# Designing a nanobody against a Desertihabitans RNA methyltransferase

This site on an RNA methyltransferase from Desertihabitans poses a problem of mixed chemistry. Its strands and loops display methionines and aromatic rings among charged side chains, so a binder must cover greasy surface without leaving buried charges unpaired.

Target sequence: MEELEDRVRATLAGHEDVREVRMFGYRCFMVGEKLRVGVGGAGGLLVRTGPERYQEALGWPGARPALMKDRPMPGWVDVDAATLGTVEALRRWVGLSLEQ

Starting nanobody (VHH): EVQLQASGGGLVQAGGSLRLSCAASGRTSSIYVVAWFRQAPGKEREFVTAIKWSDGETSYTDSVKGRFTISRDNAKNTVYLEMNSLKPEDTAVYYCATVLRGFPGGVLESKYYKYWGQGTQVTVSS

Co-folded model of the target and the binder:
């Protein structure tokens, strides 16, 4: 079974206007022409939190600031694959990304 | 500062081909990515394809993969979009844009792009 990519796809199956893009080592999932989540080659999940929920999201299990050239990108978190093993965990992160 | 000049649009029948050009001038050595976006009437501007300036790595939205090819002519600082097997759904105004700094996911959204070319209309009739 293809793992995180397929699970994200399944979690988003009820949404209209989902587009997928392969971007430089990520499988990116866009809803409403906004990048919501991306699955990286290392198996972690890049998640859009937006500025308002960024600090909250950093407190969730497995979350770390997403980095651009070693600098944090406020409004984006990276989530460790090890914390995404359940449907509930994944749905929680994907759901957060959709609220933005 | 980077200036972009897009050209090459036109009217073509379904199944046909067009080639768009995006000529870059100014501080072209600082470019991270050049991308093409398109906007159909009543729709938001959407990502189509991009090329990373440093190594030529490309990305495509799934609906154009296999039909569109982005490329770069290093000597002319020009990016091309070869569009084949065109469909009526490809009808849109096409924009090239560039960003000097970004993370891979960020290049998918138009708001992260600082420099934009003029739009060029592509119309695909059935």
């Amino acid at each position: 079974m293809e793992e995180l990519e397929d699970r994200v796809r399944a979690t988003l199956a009820g949404h209209e206007d989902v587009r997928e893009v392969r971007m430089f080592g990520y499988r990116c999932f866009m809803v409403g022409e906004k990048l919501r989540v991306g699955v990286g080659g290392a198996g972690g999940l890049l998640v859009r939190t937006g500025p308002e929920r960024y600090q909250e999201a950093l407190g969730w299990p497995g979350a770390r600031p997403a980095l651009m050239k070693d600098r944090p990108m406020p409004g984006w978190v990276d989530v460790d694959a090890a914390t995404l093993g359940t449907v509930e965990a994944l749905r929680r992160w994907v759901g957060l990304s959709l609220e933005q | 500062e980077v200036q972009l000049q897009a050209s090459g649009g036109g009217l073509v029948q379904a199944g046909g081909s067009l080639r768009l050009s995006c000529a870059a001038s100014g501080r072209t050595s600082s470019i991270y990515v050049v991308a093409w976006f398109r906007q159909a009437p009543g729709k938001e501007r959407e990502f189509v394809t991009a090329i990373k300036w440093s190594d030529g790595e490309t990305s495509y939205t799934d609906s154009v993969k296999g039909r569109f090819t982005i490329s770069r002519d290093n000597a002319k600082n020009t990016v091309y979009l070869e569009m084949n097997s065109l469909k009526p759904e490809d009808t849109a105004v096409y924009y090239c844009a560039t960003v000097l700094r970004g993370f891979p996911g960020g290049v998918l959204e138009s708001k992260y792009y600082k420099y934009w070319g003029q739009g060029t209309q592509v119309t695909v009739s059935s």

Nothing here is measured; both the structures and the outcomes are computed predictions. Numbering runs sequentially along each chain and follows no antibody scheme. Each variant is built on the parent, the best design so far, and all mutations are in the binder.

Variant 1. Carrying Y32M, R101E, P104A and L108I, the binder is predicted to be weaker than the parent. In the parent's CDR3, Leu108 rests on a hydrophobic patch of target Val21, Met23, Cys28, Met30 and Leu35, while Pro104 meets target Phe24 and Tyr26. The variant cannot be placed reliably, so a poorer fit there is only an inference.

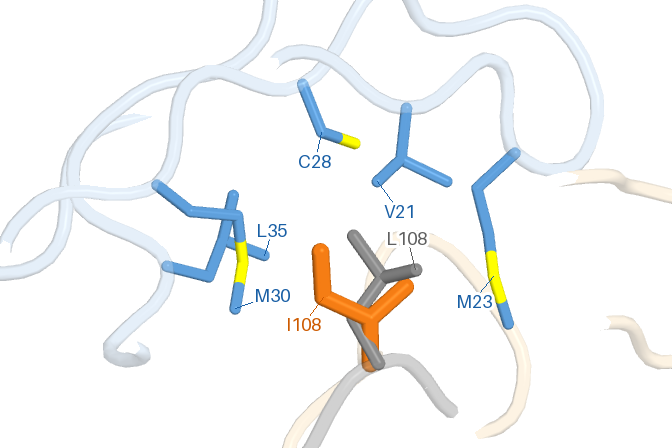
L108I beside target Val21, Met23, Cys28, Met30 and Leu35, with the old side chain gray, the new one orange and the target's residues blue. The close-ups each come from a single predicted structure, whose polar contacts are dashed; only those that persist from model to model count as bonds in the text.

Variant 2. Y32F with K52W pushes predicted binding sharply downward. Lys52 in CDR2 lies against target Phe24, which binder Tyr32 only grazes. An indole may be too bulky to replace the flexible lysine, though no dependable complex emerges to show it.

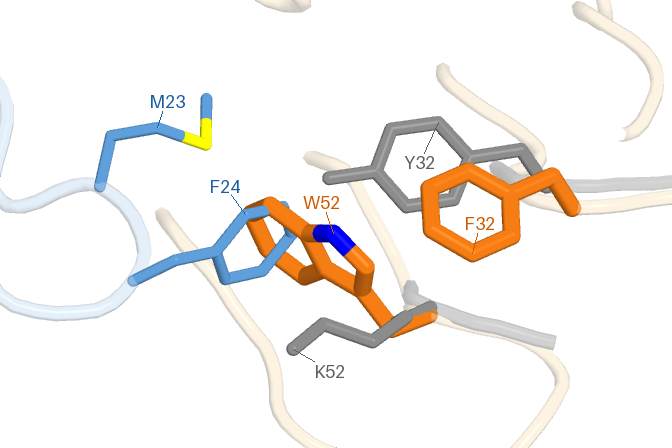
K52W and Y32F near target Met23 and Phe24, overlaid on the parent's pose.

Variant 3. According to the model, Y32A, S59D and E109S greatly decrease binding. Binder Ser59 hydrogen-bonds to the backbone of target Arg22, and binder Glu109 bonds to the backbone of target Leu35 while pairing with target Arg48. The new pose is uncertain, but serine has neither glutamate's reach nor its charge.

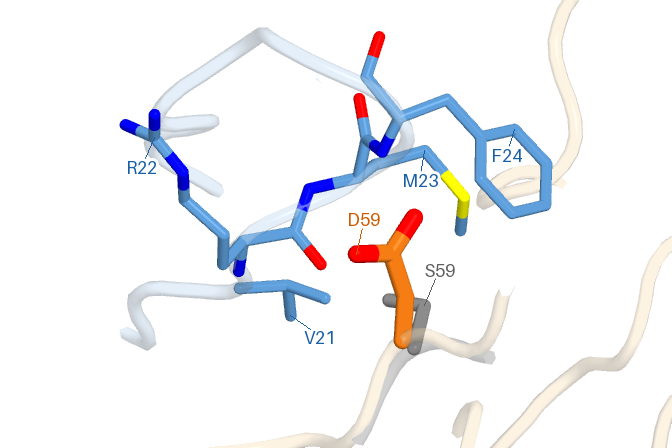
S59D near target Val21, Arg22, Met23 and Phe24, overlaid on the parent's pose.

Variant 4. For G105A with L108P, the computed verdict is favorable. Pro108 keeps most of the hydrophobic patch, giving up target Leu35, and Ala105 brushes target Phe24. The contacts do not explain the gain, although both mutations could stiffen CDR3. This becomes the parent.

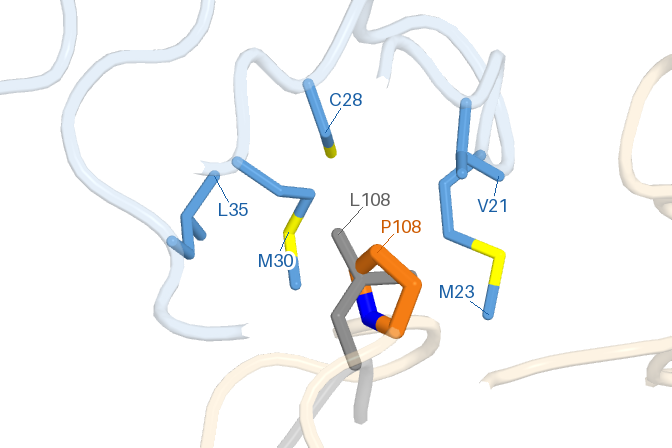
L108P beside target Val21, Met23, Cys28, Met30 and Leu35.

Variant 5. Introduced into this parent, P108L and K111E impair predicted binding. Leu108 recovers target Leu35 and Glu111 forms a salt bridge with target Lys34, while binder Phe47 loses target Met23. The mutated residues look well served, so their contacts do not account for the decline.

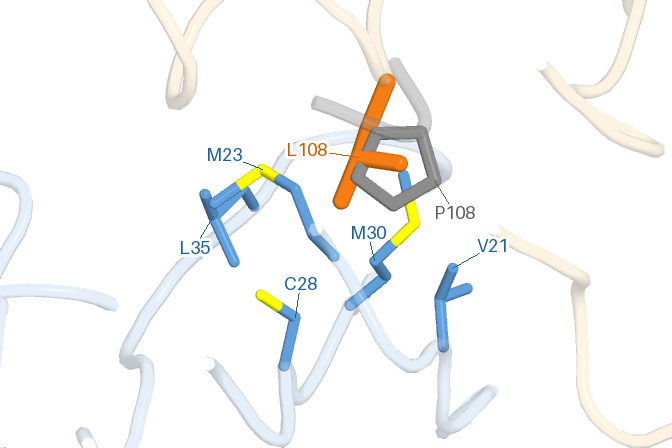
P108L beside target Val21, Met23, Cys28, Met30 and Leu35.

Variant 6. With G102L, F103H, P104R and K111L, the expected affinity falls steeply. Parent residues 102 to 104 skim target Met68, and Lys111 has no lasting partner. No trustworthy pose results; perhaps histidine and arginine are too polar for this surface, or the loop cannot keep its shape.

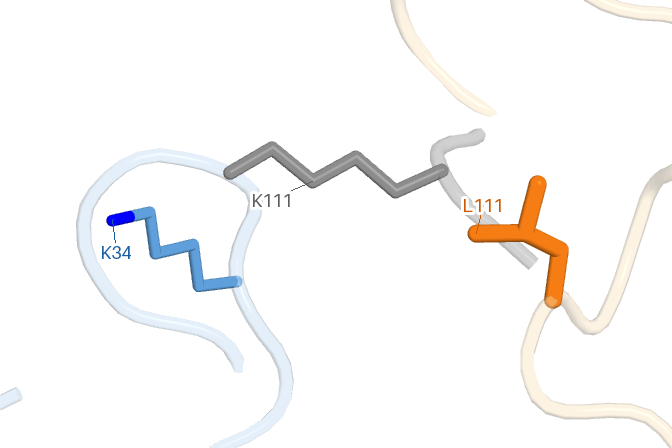
K111L near target Lys34, overlaid on the parent's pose.

Variant 7. Carrying A50W and E57L, the binder is predicted to be much weaker. Binder Ala50 sits just within reach of target Met23 and Phe24, and binder Glu57 leans on that same ring. Tryptophan plausibly overfills the space, though the variant's placement is unresolved.

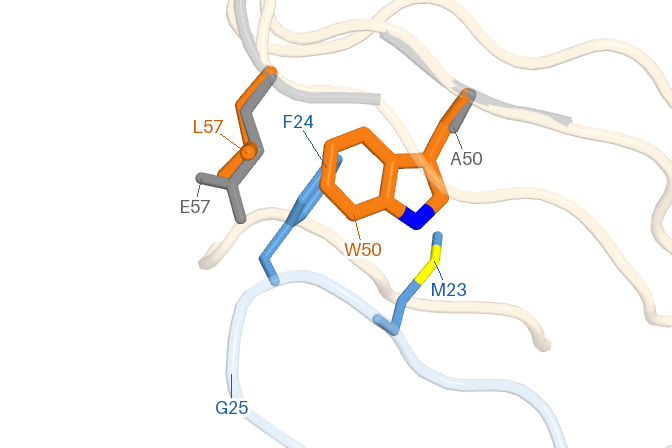
E57L and A50W near target Met23, Phe24 and Gly25, overlaid on the parent's pose.

Variant 8. A50Q with G102H drives modelled binding far down. Gln50 presses on target Phe24, and His102 only grazes target Met68. Backbone hydrogen bonds form with target Glu20 and Arg22, but binder Phe47 and Pro108 both lose target Met23, and Pro108 also leaves target Cys28. The longer residue at 50 may lever the binder off the patch.

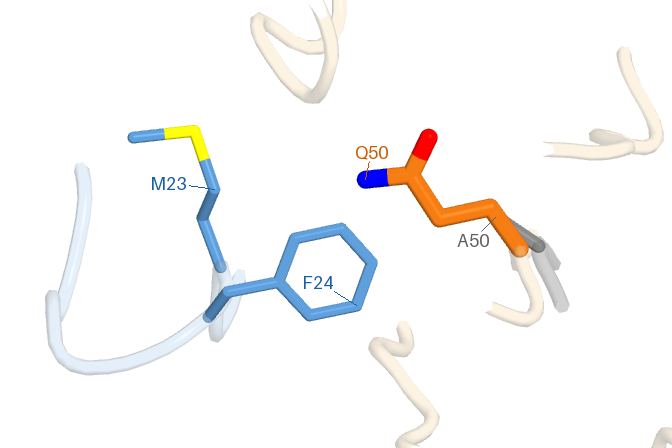
A50Q beside target Met23 and Phe24.

Variant 9. In the model, K52E, P104D, K111E and Y113R decrease binding severely. They replace the lysine lying on target Phe24 and put charges at positions bordering target Met68 and Met23. Stripping water from those charges could be costly, but there is no credible pose to inspect.

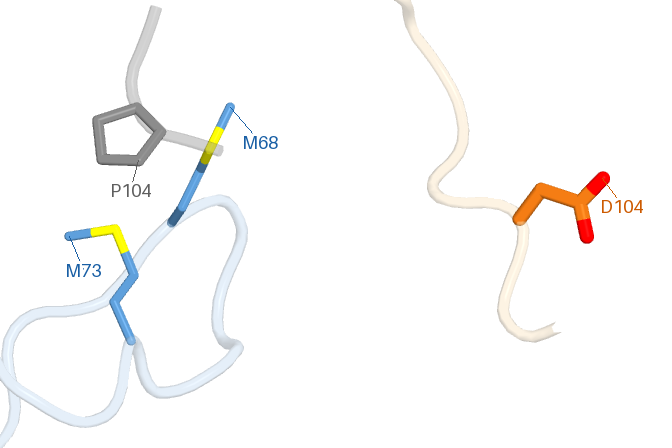
P104D near target Met68 and Met73, overlaid on the parent's pose.

Variant 10. For E57K, R101T and Y113T, the prediction is strongly unfavorable. Losing Arg101 removes a like charge near target Lys69, but Lys57 scarcely reaches target Phe24. Binder Thr61 also loses its hydrogen bond to target Arg19, and Pro108 leaves target Val21. These losses apparently outweigh new packing elsewhere.

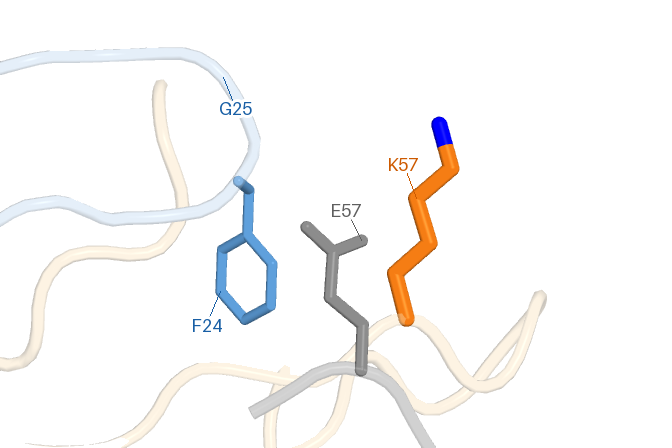
E57K beside target Phe24 and Gly25.

Variant 11. Introducing A50V, R101P and K111L impairs computed binding. Val50 sits more fully against target Met23 and Phe24 than alanine does, Pro101 has no steady partner, and Leu111 just reaches target Arg48. The contacts offer no clear cause, though proline may distort CDR3.

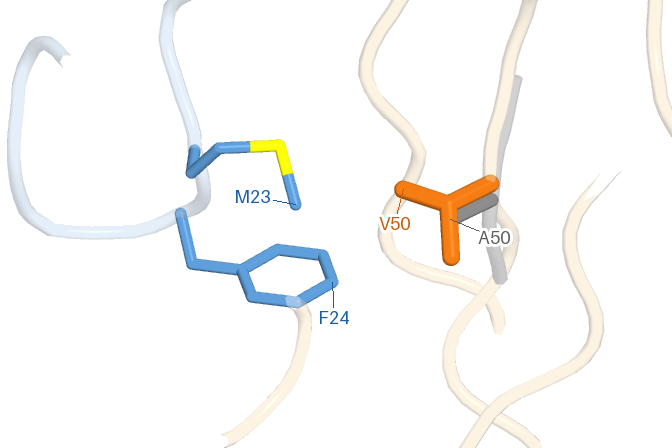
A50V beside target Met23 and Phe24.

Variant 12. With K52S and E109G, predicted affinity drops a long way. Serine shortens the side chain that covers target Phe24, and glycine deletes the one that engages target Lys34, Leu35 and Arg48. The model finds no convincing arrangement, as might follow from removing anchors in separate loops.

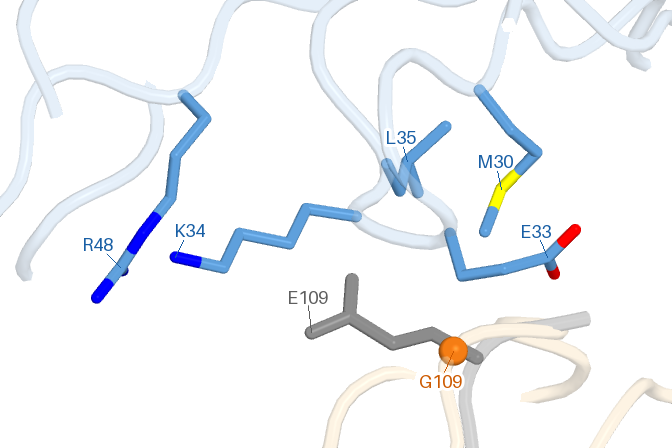
E109G beside target Met30, Glu33, Lys34, Leu35 and Arg48.

Variant 13. Carrying R101E, P104I and P108L, the binder is predicted to be much stronger. Where Pro104 only skims target Met68, Ile104 settles onto target Met23, Tyr26 and Cys28, and Leu108 regains target Leu35. Glu101 replaces a positive charge near target Lys69 and approaches target Arg71. R101E and P108L each appear in an earlier losing variant, so the gain plausibly comes from Ile104 or from the combination. All three carry forward.

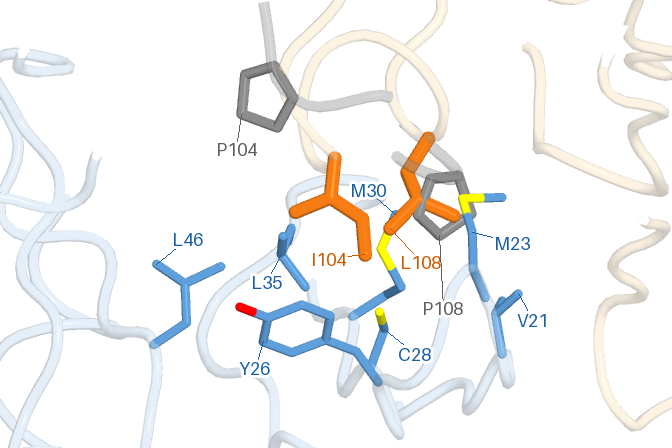
P108L and P104I among target Val21, Met23, Tyr26, Cys28, Met30 and Leu35.

Variant 14. Together, E57D, E101R, L108M and E109D push expected binding steeply downward. The aspartates shorten side chains that reach target Phe24 and Arg48, arginine returns to a basic neighborhood, and methionine is floppier than leucine on the patch. Any of these could matter, and the bound geometry is too uncertain to choose among them.

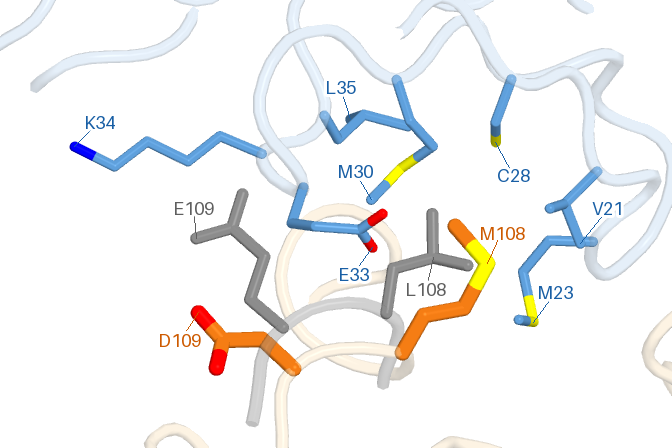
L108M and E109D near target Val21, Met23, Cys28, Met30, Lys34 and Leu35.

Variant 15. According to the model, V33T, F103W, L108F and E109A greatly decrease binding. The parent's Phe103 nestles among target Leu46, Ala66, Met68, Met73 and Trp76. Larger residues at 103 and 108 may not fit, and alanine cannot make Glu109's polar bonds, but no reliable pose confirms either reading.

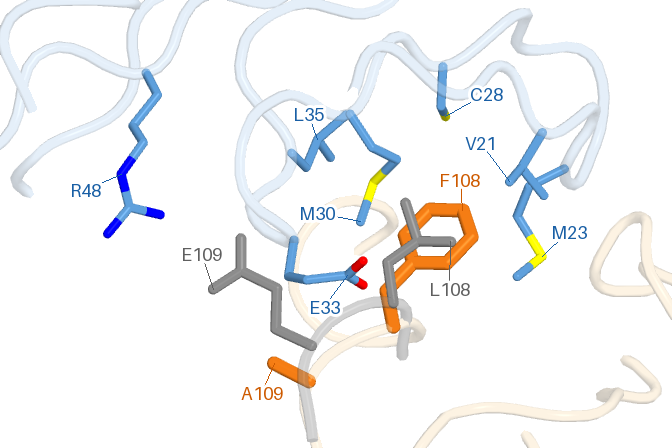
L108F and E109A near target Val21, Met23, Cys28, Met30, Leu35 and Arg48.

Variant 16. For S59G, G102R, G106F and K111E, the computed call is favorable. Phe106 adds packing against target Met73, and Glu111 trades a like charge near target Arg48 for a salt bridge with target Lys34. Gly59 gives up serine's hydrogen bond, but binder Tyr60 now pairs backbone to backbone with target Arg22, perhaps because the strands can draw closer. Arg102 stays peripheral. The contributions cannot be separated, and all four pass into the parent.

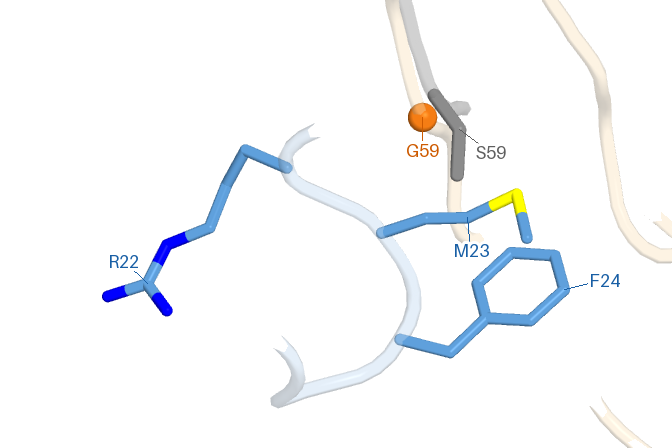
S59G beside target Arg22, Met23 and Phe24.

Variant 17. Placed in this parent, Y32R, A50L, K52Y and F103Y badly impair predicted binding. Tyr52 loses target Phe24, and Tyr103 keeps target Met68 and Met73 but not Ala66 or Trp76, suggesting that a hydroxyl is unwelcome there. Leu50 gains target Met23 as binder Phe47 and Val107 lose it, which looks like crowding.

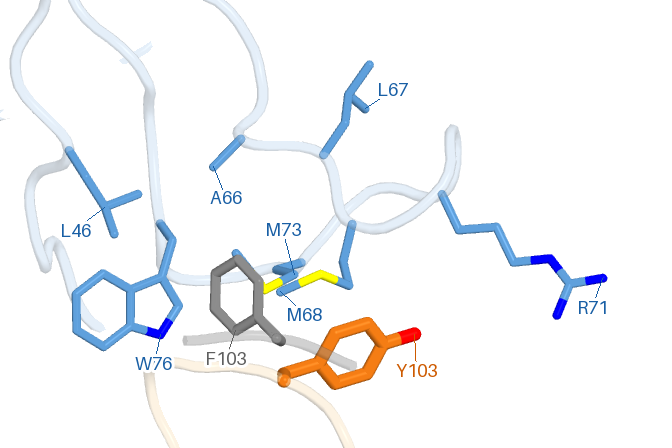
F103Y among target Leu46, Ala66, Met68, Met73 and Trp76.

Variant 18. With G59S, L100E, E101P and E111G, modelled affinity falls. The parent's salt bridges from Glu101 to target Arg71 and from Glu111 to target Lys34 disappear, and Glu100 finds no partner. Ser59 regains its bond to target Arg22 while binder Tyr60 loses its own, so the missing charge pairs seem the likelier cause.

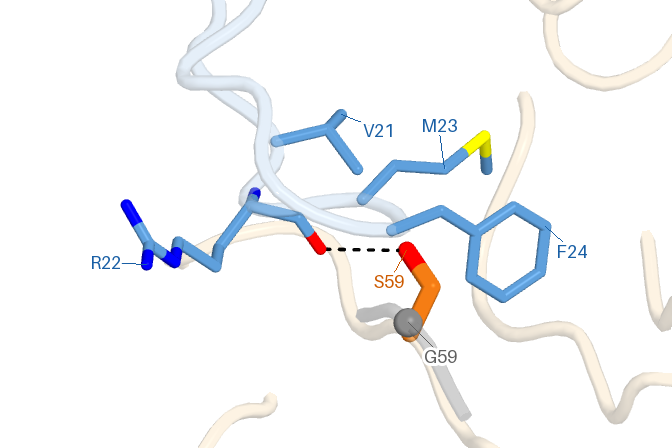
G59S beside target Val21, Arg22, Met23 and Phe24.

Variant 19. Carrying Y32D, G59V, I104L and E109D, the binder is expected to be far weaker. Leu104 leaves the hydrophobic patch for target Met68. Asp109 still pairs with target Arg48 but loses target Lys34 and the Leu35 backbone, presumably for lack of reach. Val59 meets target Met23, binder Phe47 lifts off target Val21 and Met23, and Asp32 holds nothing.

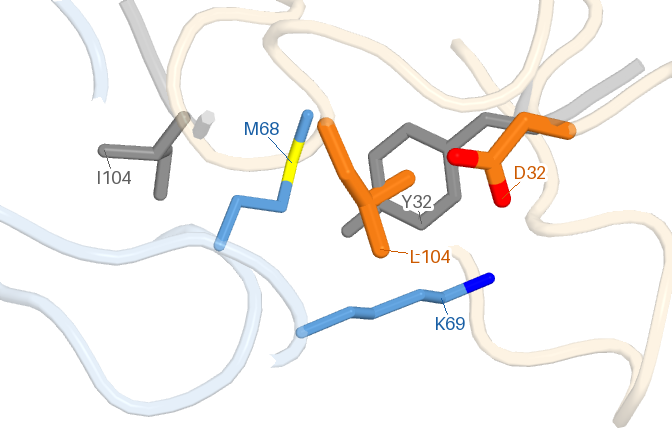
I104L and Y32D with target Met68 and Lys69, the parent overlaid on the variant's pose.

The best design overall is variant 16, predicted to bind far better than the start and modelled with a confident interface. It carries S59G, R101E, G102R, P104I, G105A, G106F and K111E, with position 108 back at leucine.

Final sequence: EVQLQASGGGLVQAGGSLRLSCAASGRTSSIYVVAWFRQAPGKEREFVTAIKWSDGETGYTDSVKGRFTISRDNAKNTVYLEMNSLKPEDTAVYYCATVLERFIAFVLESEYYKYWGQGTQVTVSS

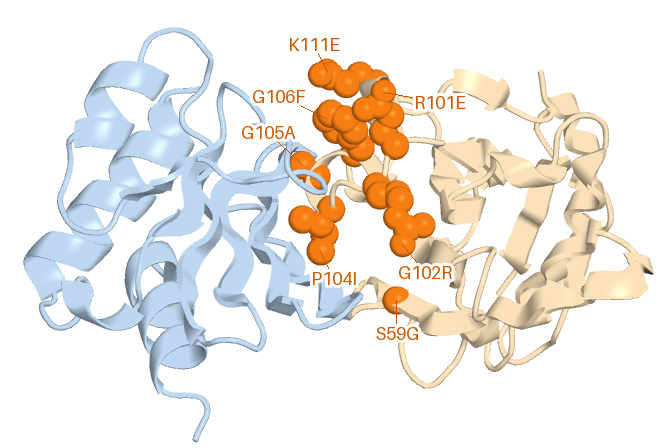
The whole final complex, with the target pale blue, the binder pale orange and the side chains that differ from the start as orange spheres.

The predictions favor a hydrophobic CDR3 of quite particular shape. Binder Ile104, Val107 and Leu108 cover the patch around target Met23, while binder Phe103, Ala105 and Phe106 cover the surface around target Met68, Met73 and Trp76. Aliphatic side chains seem to suit the first area, and plain phenyl rings the second. At the rim, the model favors glutamates at binder positions 101, 109 and 111, facing target Arg71, Arg48 and Lys34 respectively, with Glu109 also long enough to reach the backbone of target Leu35.

Outside CDR3, the favored binder keeps Val33, Lys52 and Glu57 around target Phe24, and Phe47 on target Val21 and Met23. Its Glu46 and Thr61 hold target Arg19, and its Asp62 pairs with target Arg27. Glycine at 59 accompanies backbone pairing of binder Tyr60 with the target strand.

The predictions argue against enlarging binder Ala50 or replacing Lys52, Glu57, Phe103 or Glu109, since every variant that does so fares worse. No mutation is tested alone, however, and R101E, P108L and K111E each occur in both winners and losers, so these preferences are best read as belonging to the combination.